Editing a minibinder against a GP-PDE domain-containing protein

The target is a GP-PDE domain-containing protein from Campylobacterota.

Target sequence: MRFLKLFKSPSLIAAHRGFSHFNPENTLKALEFSVGRCDFIEIDVQLSRDKKAVIFHDQTLRRTTNIDKDFKVYELSYKELSKLDYGSWFDGIYEPMLDLKTALGFSKKHKMPLNIELKDTSEFCSDAEFVFIVLSLIESFEMQEEILLSSFRHEYLAIIKEMQPNISTAILVEDALPKNPIEYLVALDAKAYNISDELADAKTVKSLRESDIFVNVYTINDEKRAKELFFMGVNAIFSDKLIK

Starting binder sequence: MKDYRKFFEFAIDNLGMDEERAEKMVDFMKKHDLMKFIKLADDDDSDMSDEEREEFIDAVEKLSEKFPNVGNFLKYASRNGSPKDILRIFLNS

The two are predicted to dock like this:
């Protein structure tokens, strides 16, 4: 509910993984840089082998860590993941792993809203258990109204609404909207579509906005394109850069 | 385990509860013998009686009053036939 109040203002900027052009993505350093520079921060959540909620985008570790052999995130315990370096790949400077508990504490301290994407962990963990872990952490900070949850795995969004109907959700889509996108969103009790740039044309955005559906677009790193999208009525863009 | 130690640790380590809140939750679950019902739900050969099922539902409703997220998870898992999710958290199985 409170997160949705952000959309009363036009032209919102979301720091994609904490503005990943300037700092290593999904780290506390990236979040610190983002405060005062965006309207909300987007981060990605997955699970370690021992079911700790960690902030990490890829299914495997090699791109954004110093790991020698490319493992899936859930193949390592939290302790093992915590020994890795999450910064040197970017700028040669060590950064520790960020977890969801730390990100929520940061968000609460700085009053910086979060859009948290639940990555598809279904090959490792049941949908209900993963959602339960994420919702329990949010509840422990009393932040149910301060968070937007999103996923490409829409099954997570259905479970979120069964367990915590007051948390706002966004439907992530990349290649195509559902056939009946308004009815689909209503069936999931979601509040927003977070769509790829390729799906964001004037007709699509107008149709959704006329139905009181919030529309956010990722990933927009070009100032001219950002202005076009906002003119169409897009509520927020997810950006890796400072493009205002 | 009968002393709920694994779940207590999970609540602190994975669910973000402080020690006092996790202790109160475990005490509540012991009082209502929730682990008995969860184990019955996981047994492939178990035929939980109507009385046992009603007792479980009642205990989960009471848990939901004080621990809504845990209670809502238990309701979801039991309604959707997923007792393994419950057991994984409580018994580390």
């Amino acid at each position: 509910m409170r997160f949705l109040k952000l959309f009363k203002s036009p032209s919102l900027i979301a720091a994609h993984r904490g503005f990943s052009h300037f700092n290593p993505e999904n780290t506390l350093k990236a979040l610190e840089f983002s405060v005062g520079r965006c309207d909300f921060i987007e981060i990605d959540v997955q699970l370690s082998r021992d079911k700790k909620a960690v902030i990490f985008h890829d299914q495997t570790l090699r791109r954004t860590t110093n790991i020698d052999k490319d493992f899936k995130v859930y193949e390592l315990s939290y302790k093992e993941l915590s020994k890795l370096d999450y910064g040197s790949w970017f700028d040669g400077i060590y950064e520790p792993m960020l977890d969801l508990k730390t990100a929520l504490g940061f968000s609460k301290k700085h009053k910086m809203p979060l859009n948290i994407e639940l990555k598809d962990t279904s090959e490792f963990c049941s949908d209900a258990e993963f959602v339960f872990i994420v919702l329990s952490l949010i509840e422990s900070f009393e932040m149910q109204e301060e968070i937007l949850l999103s996923s490409f795995r829409h099954e997570y969004l259905a479970i979120i609404k069964e367990m915590q109907p007051n948390i706002s959700t966004a439907i992530l889509v990349e290649d195509a909207l559902p056939k009946n996108p308004i009815e689909y969103l209503v069936a999931l009790d979601a509040k927003a579509y977070n769509i790829s740039d390729e799906l964001a044309d004037a007709k699509t955005v107008k149709s959704l906005r006329e139905s009181d559906i919030f529309v956010n677009v990722y990933t927009i790193n070009d100032e001219k394109r950002a202005k076009e999208l906002f003119f169409m009525g897009v509520n927020a863009i997810f950006s890796d850069k400072l493009i205002k | 385990m009968k002393d709920y130690r694994k779940f207590f640790e999970f609540a602190i380590d994975n669910l973000g509860m402080d020690e006092e809140r996790a202790e109160k939750m475990v005490d509540f679950m012991k009082k209502h013998d929730l682990m008995k019902f969860i184990k019955l739900a996981d047994d492939d050969d178990s035929d939980m009686s109507d009385e046992e099922r009603e007792e479980f539902i009642d205990a989960v409703e009471k848990l939901s009053e004080k621990f809504p997220n845990v209670g809502n998870f238990l309701k979801y898992a039991s309604r959707n036939g997923s007792p393994k999710d419950i057991l994984r958290i409580f018994l580390n199985s």

All structures and binding effects described here are computed, and none is measured.

1. What does R88K, in the binder's helix 6, do to the starting design?

Prediction: Affinity is essentially unchanged. R88 only grazes the target's K51 and E129, and K88 keeps just the faint contact with E129. Both side chains are long and positively charged, which probably makes them interchangeable at the edge of the interface. The starting design remains the template, meaning the best design so far, on which each new edit is made.

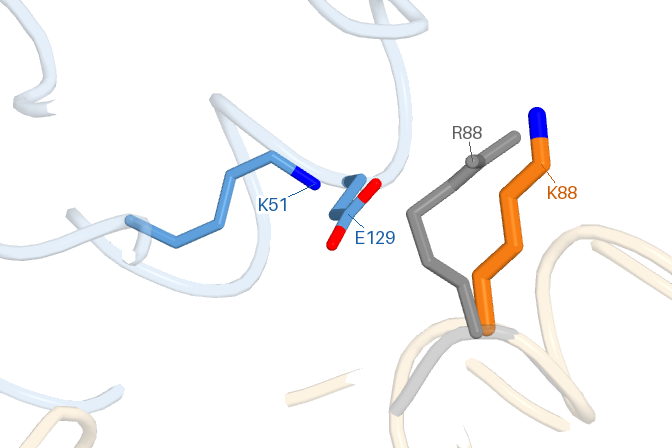
R88K near the target's K51 and E129, with the old side chain gray, the new one orange and target residues blue. The close-ups each come from a single predicted structure, whose polar contacts are dashed; the text goes by what most predictions agree on, which may be fewer bonds.

2. How does the template respond to N69T, in helix 5?

Prediction: Affinity is higher. N69 lies against the target's F132, L135, S136 and E139 and hydrogen-bonds to S136. T69 stays against F132, L135 and S136, but trades that bond for hydrogen bonds to the target's E139 and Q164, with its backbone also bonding to E139. The binder's Y76 gains contact with the target's M163. Threonine carries both a methyl group and a hydroxyl, a likely match for a spot where nonpolar and polar target residues meet. N69T joins the template.

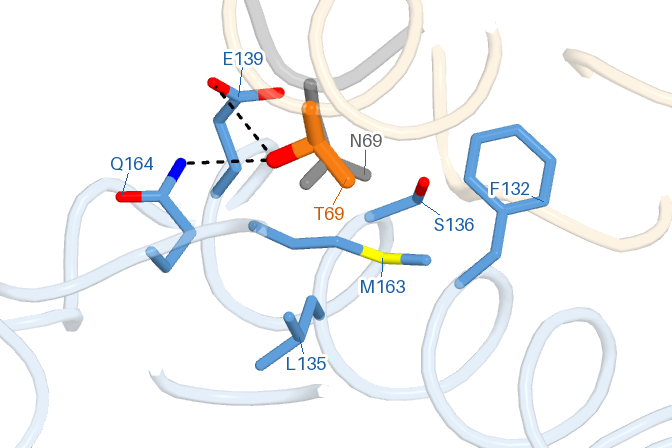
N69T among the target's F132, L135, S136, E139, M163 and Q164.

3. What happens with F67M + V70F + F73L + R79G, in helix 5 and the loop before it?

Prediction: This combination has far lower affinity. M67 brushes the target's E139 as F67 does, and F70, like V70, rests on the target's F132. L73 still meets the target's F132 and M163 but loses the contact that F73 makes with A128. G79 cannot form the salt bridge from R79 to the target's E162, and the binder's T69 and Y76 lose contact with S136 and M163, respectively. A smaller side chain at 73, crowding at 70 or a helix loosened by glycine could each contribute, but this step cannot separate them. The template stays as it is.

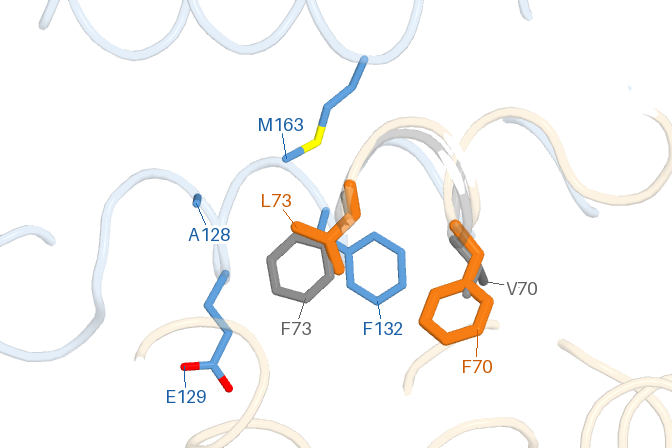
F73L and V70F beside the target's A128, E129, F132 and M163.

4. What is the effect of L15I + M17F + R21T + Y76V, spread over helices 1, 2 and 5 and a loop?

Prediction: Affinity is much lower, and the binder has no reliable modelled position on the target. In the template, L15 sits against the target's F132, I133 and S136, with a backbone hydrogen bond to S140, while Y76 covers the target's A128, I159, E162 and M163. M17 and R21 only skim the target's S140 and E139, respectively. The edits at 15 and 76 are the natural suspects, since isoleucine branches differently from leucine and valine lacks tyrosine's reach, but neither is tested alone. All four edits are dropped.

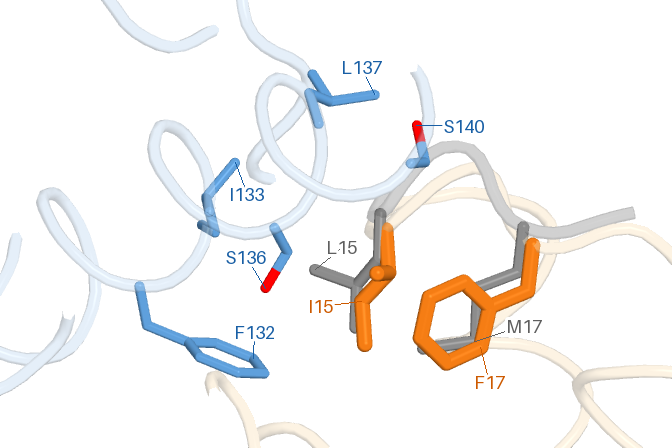
L15I and M17F with the target's F132, I133, S136, L137 and S140.

5. Does Y4Q, near the beginning of helix 1, make a difference?

Prediction: Affinity holds about level. Neither Y4 nor Q4 makes lasting contact with the target. Elsewhere, the binder's P68 loses contact with the target's E139, and R88 loses both a salt bridge to the target's E129 and an unfavorable approach to its K51. These shifts at the rim seem to have little net effect, and the template keeps Y4.

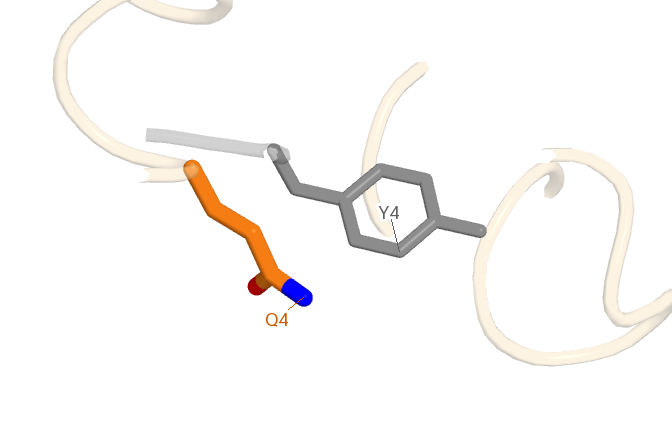
Y4Q, with no target residue close enough to be drawn.

6. How does M17F + D45Q + L74I + I89V fare, with two edits in loops and one each in helices 5 and 6?

Prediction: Together they give higher affinity. V89 lies against the target's E129 and F132, just as I89 does. F17 has the same glancing contact with the target's S140 as M17, and positions 45 and 74 stay clear of the target before and after. The binder's R21 gains a salt bridge to the target's E139, while T69 loses contact with S136. These small changes do not clearly explain the gain, and no single edit can be credited. M17F, also part of step 4, is evidently tolerable in this setting. All four edits enter the template.

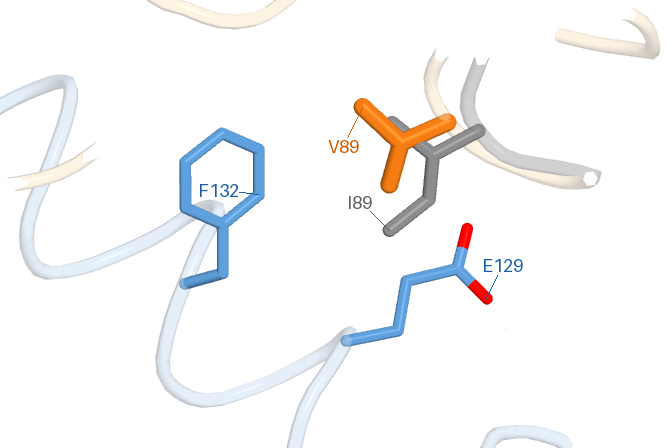
I89V next to the target's E129 and F132.

7. What follows from V70T, in helix 5?

Prediction: There is no appreciable change in affinity. Both V70 and T70 rest against the target's F132. Threonine has nearly the shape of valine, with a hydroxyl in place of one methyl group, so it can presumably fill the same space beside the aromatic ring. The template retains V70.

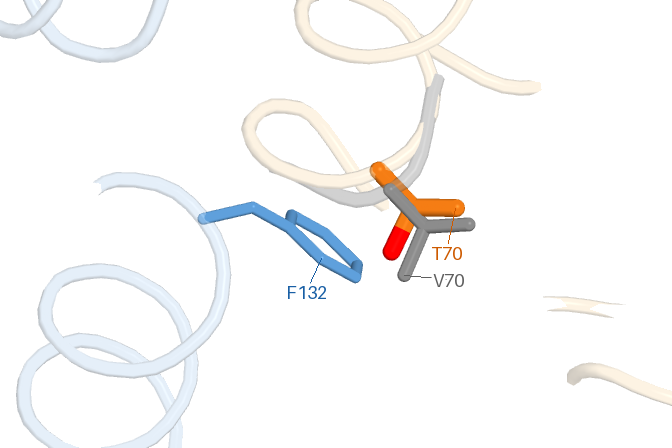
V70T beside the target's F132.

8. What comes of I12E + T69H + Y76W + V89R, in helices 1, 5 and 6?

Prediction: Affinity is far lower, with no dependable placement of the binder on the target. The template's I12 only brushes the target's K101, but the other edits fall at substantial contacts. Histidine puts a ring where the compact T69 fits against the target's F132 and L135 and bonds to E139 and Q164. Tryptophan adds bulk where Y76 meets A128, I159, E162 and M163. Arginine brings a long, charged chain to the spot where V89 touches E129 and F132. Overcrowding is a plausible cause, though it cannot be pinned on one edit. None is carried forward.

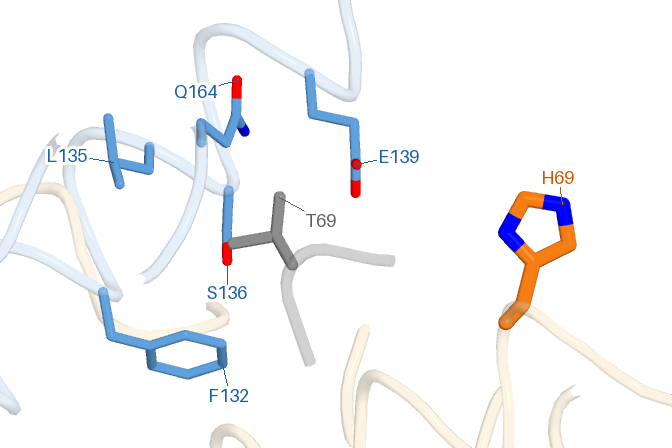
T69H, with the variant laid onto the earlier design's pose, near the target's F132, L135, S136, E139 and Q164.

9. What does L15Y, in helix 1, do?

Prediction: The edit results in lower affinity. Y15 still touches the target's F132 and I133, but it loses leucine's contact with S136, and the backbone hydrogen bond to S140 passes to the binder's G16. The binder's F10 also comes away from the target's I133, and R88 replaces V89 against the target's E129. The larger ring appears to fit this patch less well than leucine and to unsettle neighboring contacts. L15 stays in the template.

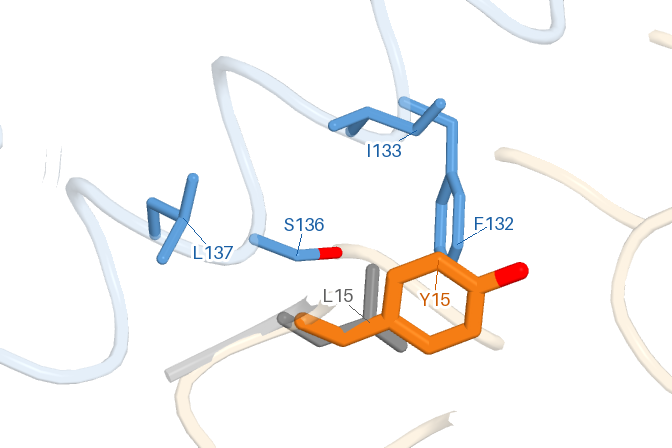
L15Y with the target's F132, I133, S136 and L137.

10. How does D85L, in helix 6, affect the design?

Prediction: Higher affinity results. D85 hydrogen-bonds to the target's S126, but it also holds a negative charge close to the target's negatively charged E129. L85 gives up the bond, removes the repulsion and lightly touches the target's S126 and A128. Elsewhere, the binder's T69 regains contact with the target's S136, and F90 settles against F132. Charge relief and leucine's nonpolar, helix-favoring character may together outweigh the lost hydrogen bond. D85L becomes part of the template.

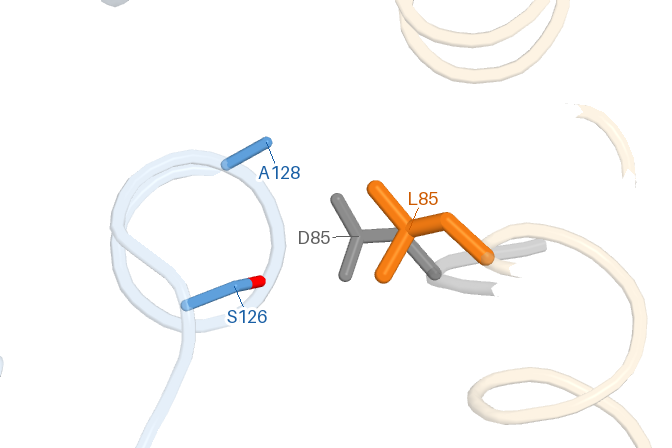
D85L near the target's S126 and A128.

11. What about F90L, also in helix 6?

Prediction: Affinity stays about the same. F90 leans on the target's F132, whereas L90 has no persistent contact with the target. The backbone bond from the binder's L15 to the target's S140 disappears, as does the salt bridge from R21 to E139. Meanwhile, the binder's R88 pairs with the target's E129 while nearing the like-charged K51. Either these changes offset one another or each is worth little, and the ring at 90 looks dispensable. The template keeps F90.

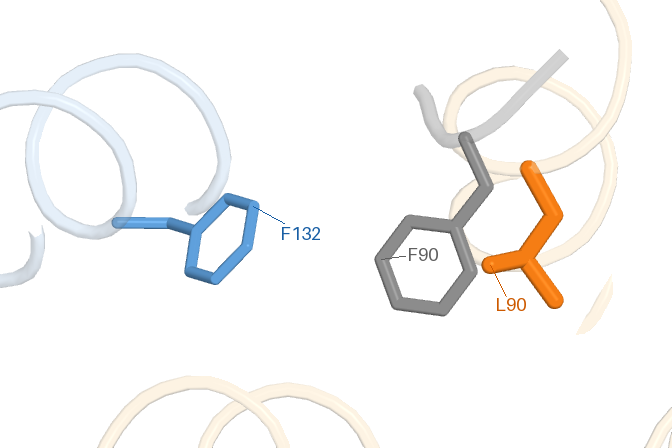
F90L beside the target's F132.

12. Does N80R, in helix 5, change the picture?

Prediction: Affinity is effectively unaltered. N80 does not engage the target, and R80 forms a salt bridge with the target's E162. However, the binder's R79 loses its own bridge to that same glutamate. One arginine takes over from the other, which probably explains why the added charge brings no gain. The edit is not kept.

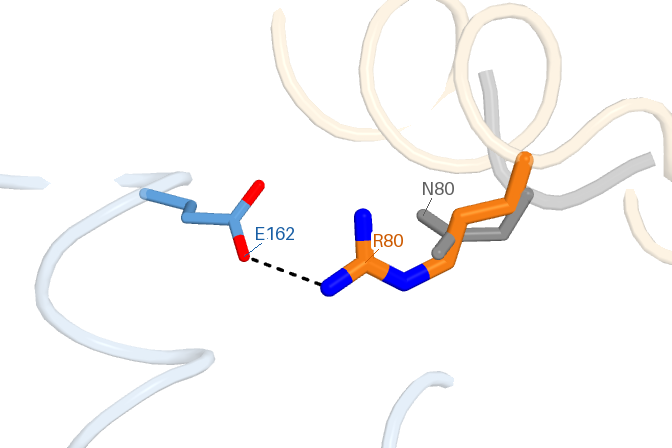
N80R near the target's E162.

13. What is the outcome of L85S, in helix 6?

Prediction: With serine, affinity is lower. The light contacts between L85 and the target's S126 and A128 vanish, and S85 makes none that last. Serine is uncharged too, so avoiding repulsion from the target's E129 seems not to be leucine's whole advantage. Its nonpolar bulk or stronger preference for a helix may also count, although contacts this faint do not settle the matter. The template holds on to L85.

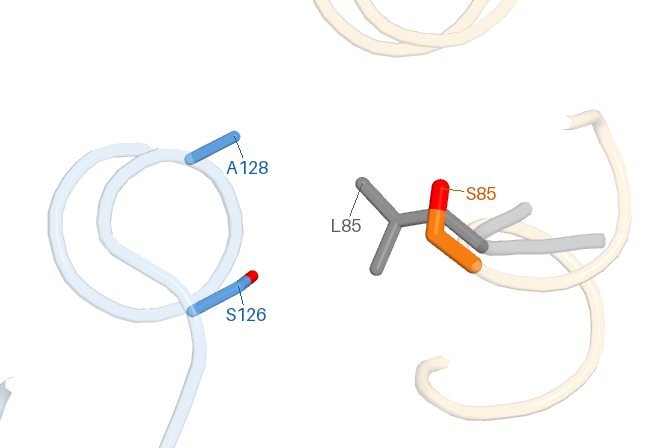
L85S with the target's S126 and A128.

14. What happens when F17M + T69N + L85D + V89I returns four positions to their starting residues?

Prediction: Affinity ends up far lower. N69 hydrogen-bonds to the target's E139 and the backbone of L135, but lacks threonine's bond to Q164 and its backbone bond to E139. D85 again bonds to the target's S126 and brings its charge near E129. M17 loses the slight touch on the target's S140, while I89 keeps valine's contacts. The binder's L15, R21 and Y76 lose their links to the target's S140, E139 and M163, respectively, and R88 moves near E129 and K51. The drop agrees with the separate gains in steps 2 and 10, but the share due to positions 17 and 89 is unknown. The template is unchanged.

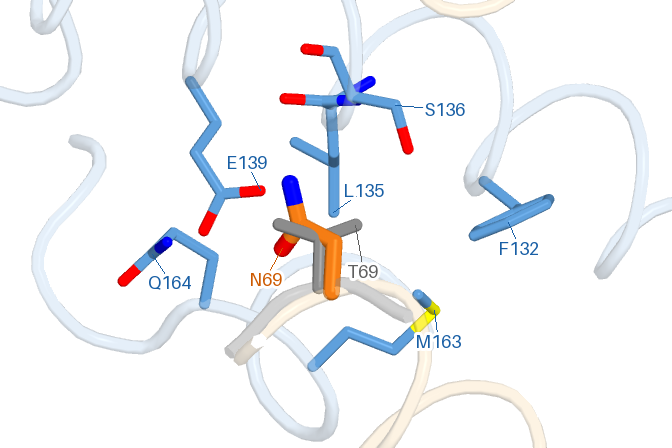
T69N among the target's F132, L135, S136, E139, M163 and Q164.

15. How does the design respond to L40K, in helix 3?

Prediction: Affinity is comparable to the template's. Neither L40 nor K40 keeps any contact with the target, so even a switch from a nonpolar to a charged side chain seems to matter little at this position. The edit is left out.

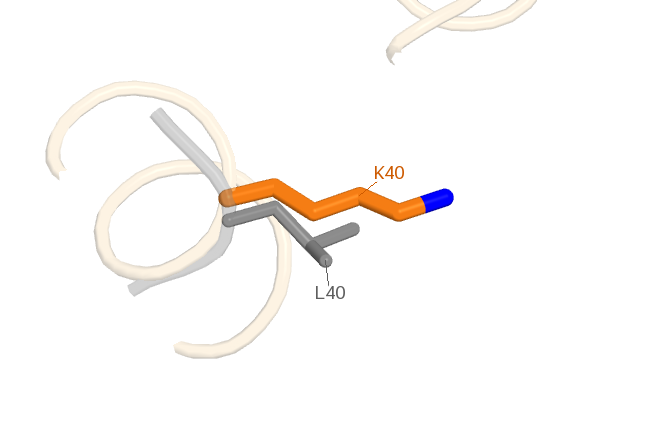
L40K, with no target residue near enough to be drawn.

The best design overall is the template from step 10, which differs from the start by M17F + D45Q + N69T + L74I + D85L + I89V. Its predicted affinity is far higher than the starting design's, and its interface is modelled with confidence.

Final binder sequence: MKDYRKFFEFAIDNLGFDEERAEKMVDFMKKHDLMKFIKLADDDQSDMSDEEREEFIDAVEKLSEKFPTVGNFIKYASRNGSPKLILRVFLNS

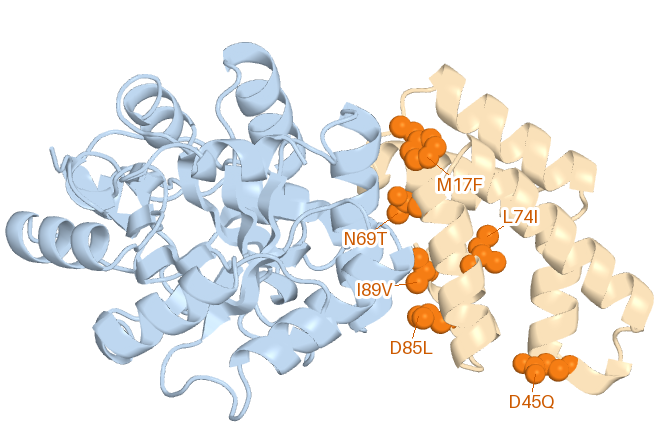
The whole final complex, with the target pale blue, the binder pale orange and the side chains that differ from the start shown as orange spheres.

What does this target want from a binder? The predictions favor close, largely nonpolar coverage of the target helix bearing A128, F132, I133, L135 and S136, and of the nearby I159 and M163. The binder's F10, L15, T69, V70, F73, Y76 and V89 supply most of it. Leucine is preferred to tyrosine at 15, and a small branched side chain, valine or threonine, serves at 70. The aromatic rings at 73 and 76 are worth keeping, although they are replaced only in combination with other edits.

Around this patch, the predictions favor threonine at 69, where it can hydrogen-bond to the target's E139 and Q164, and leucine over aspartate or serine at 85. The binder's N14 and N72 bond to the target's backbone, at D50 and K51 and at M163 respectively, but their importance is untested. Arginines at 21 and 79 pair with the target's E139 and E162, though a further arginine at 80 adds no predicted affinity. Positions 4, 40, 88 and 90 tolerate the single edits tried. The changes to avoid, on these predictions, are a negative charge beside the target's E129, a bulky ring at 15, and reshaping several closely fitted side chains at once.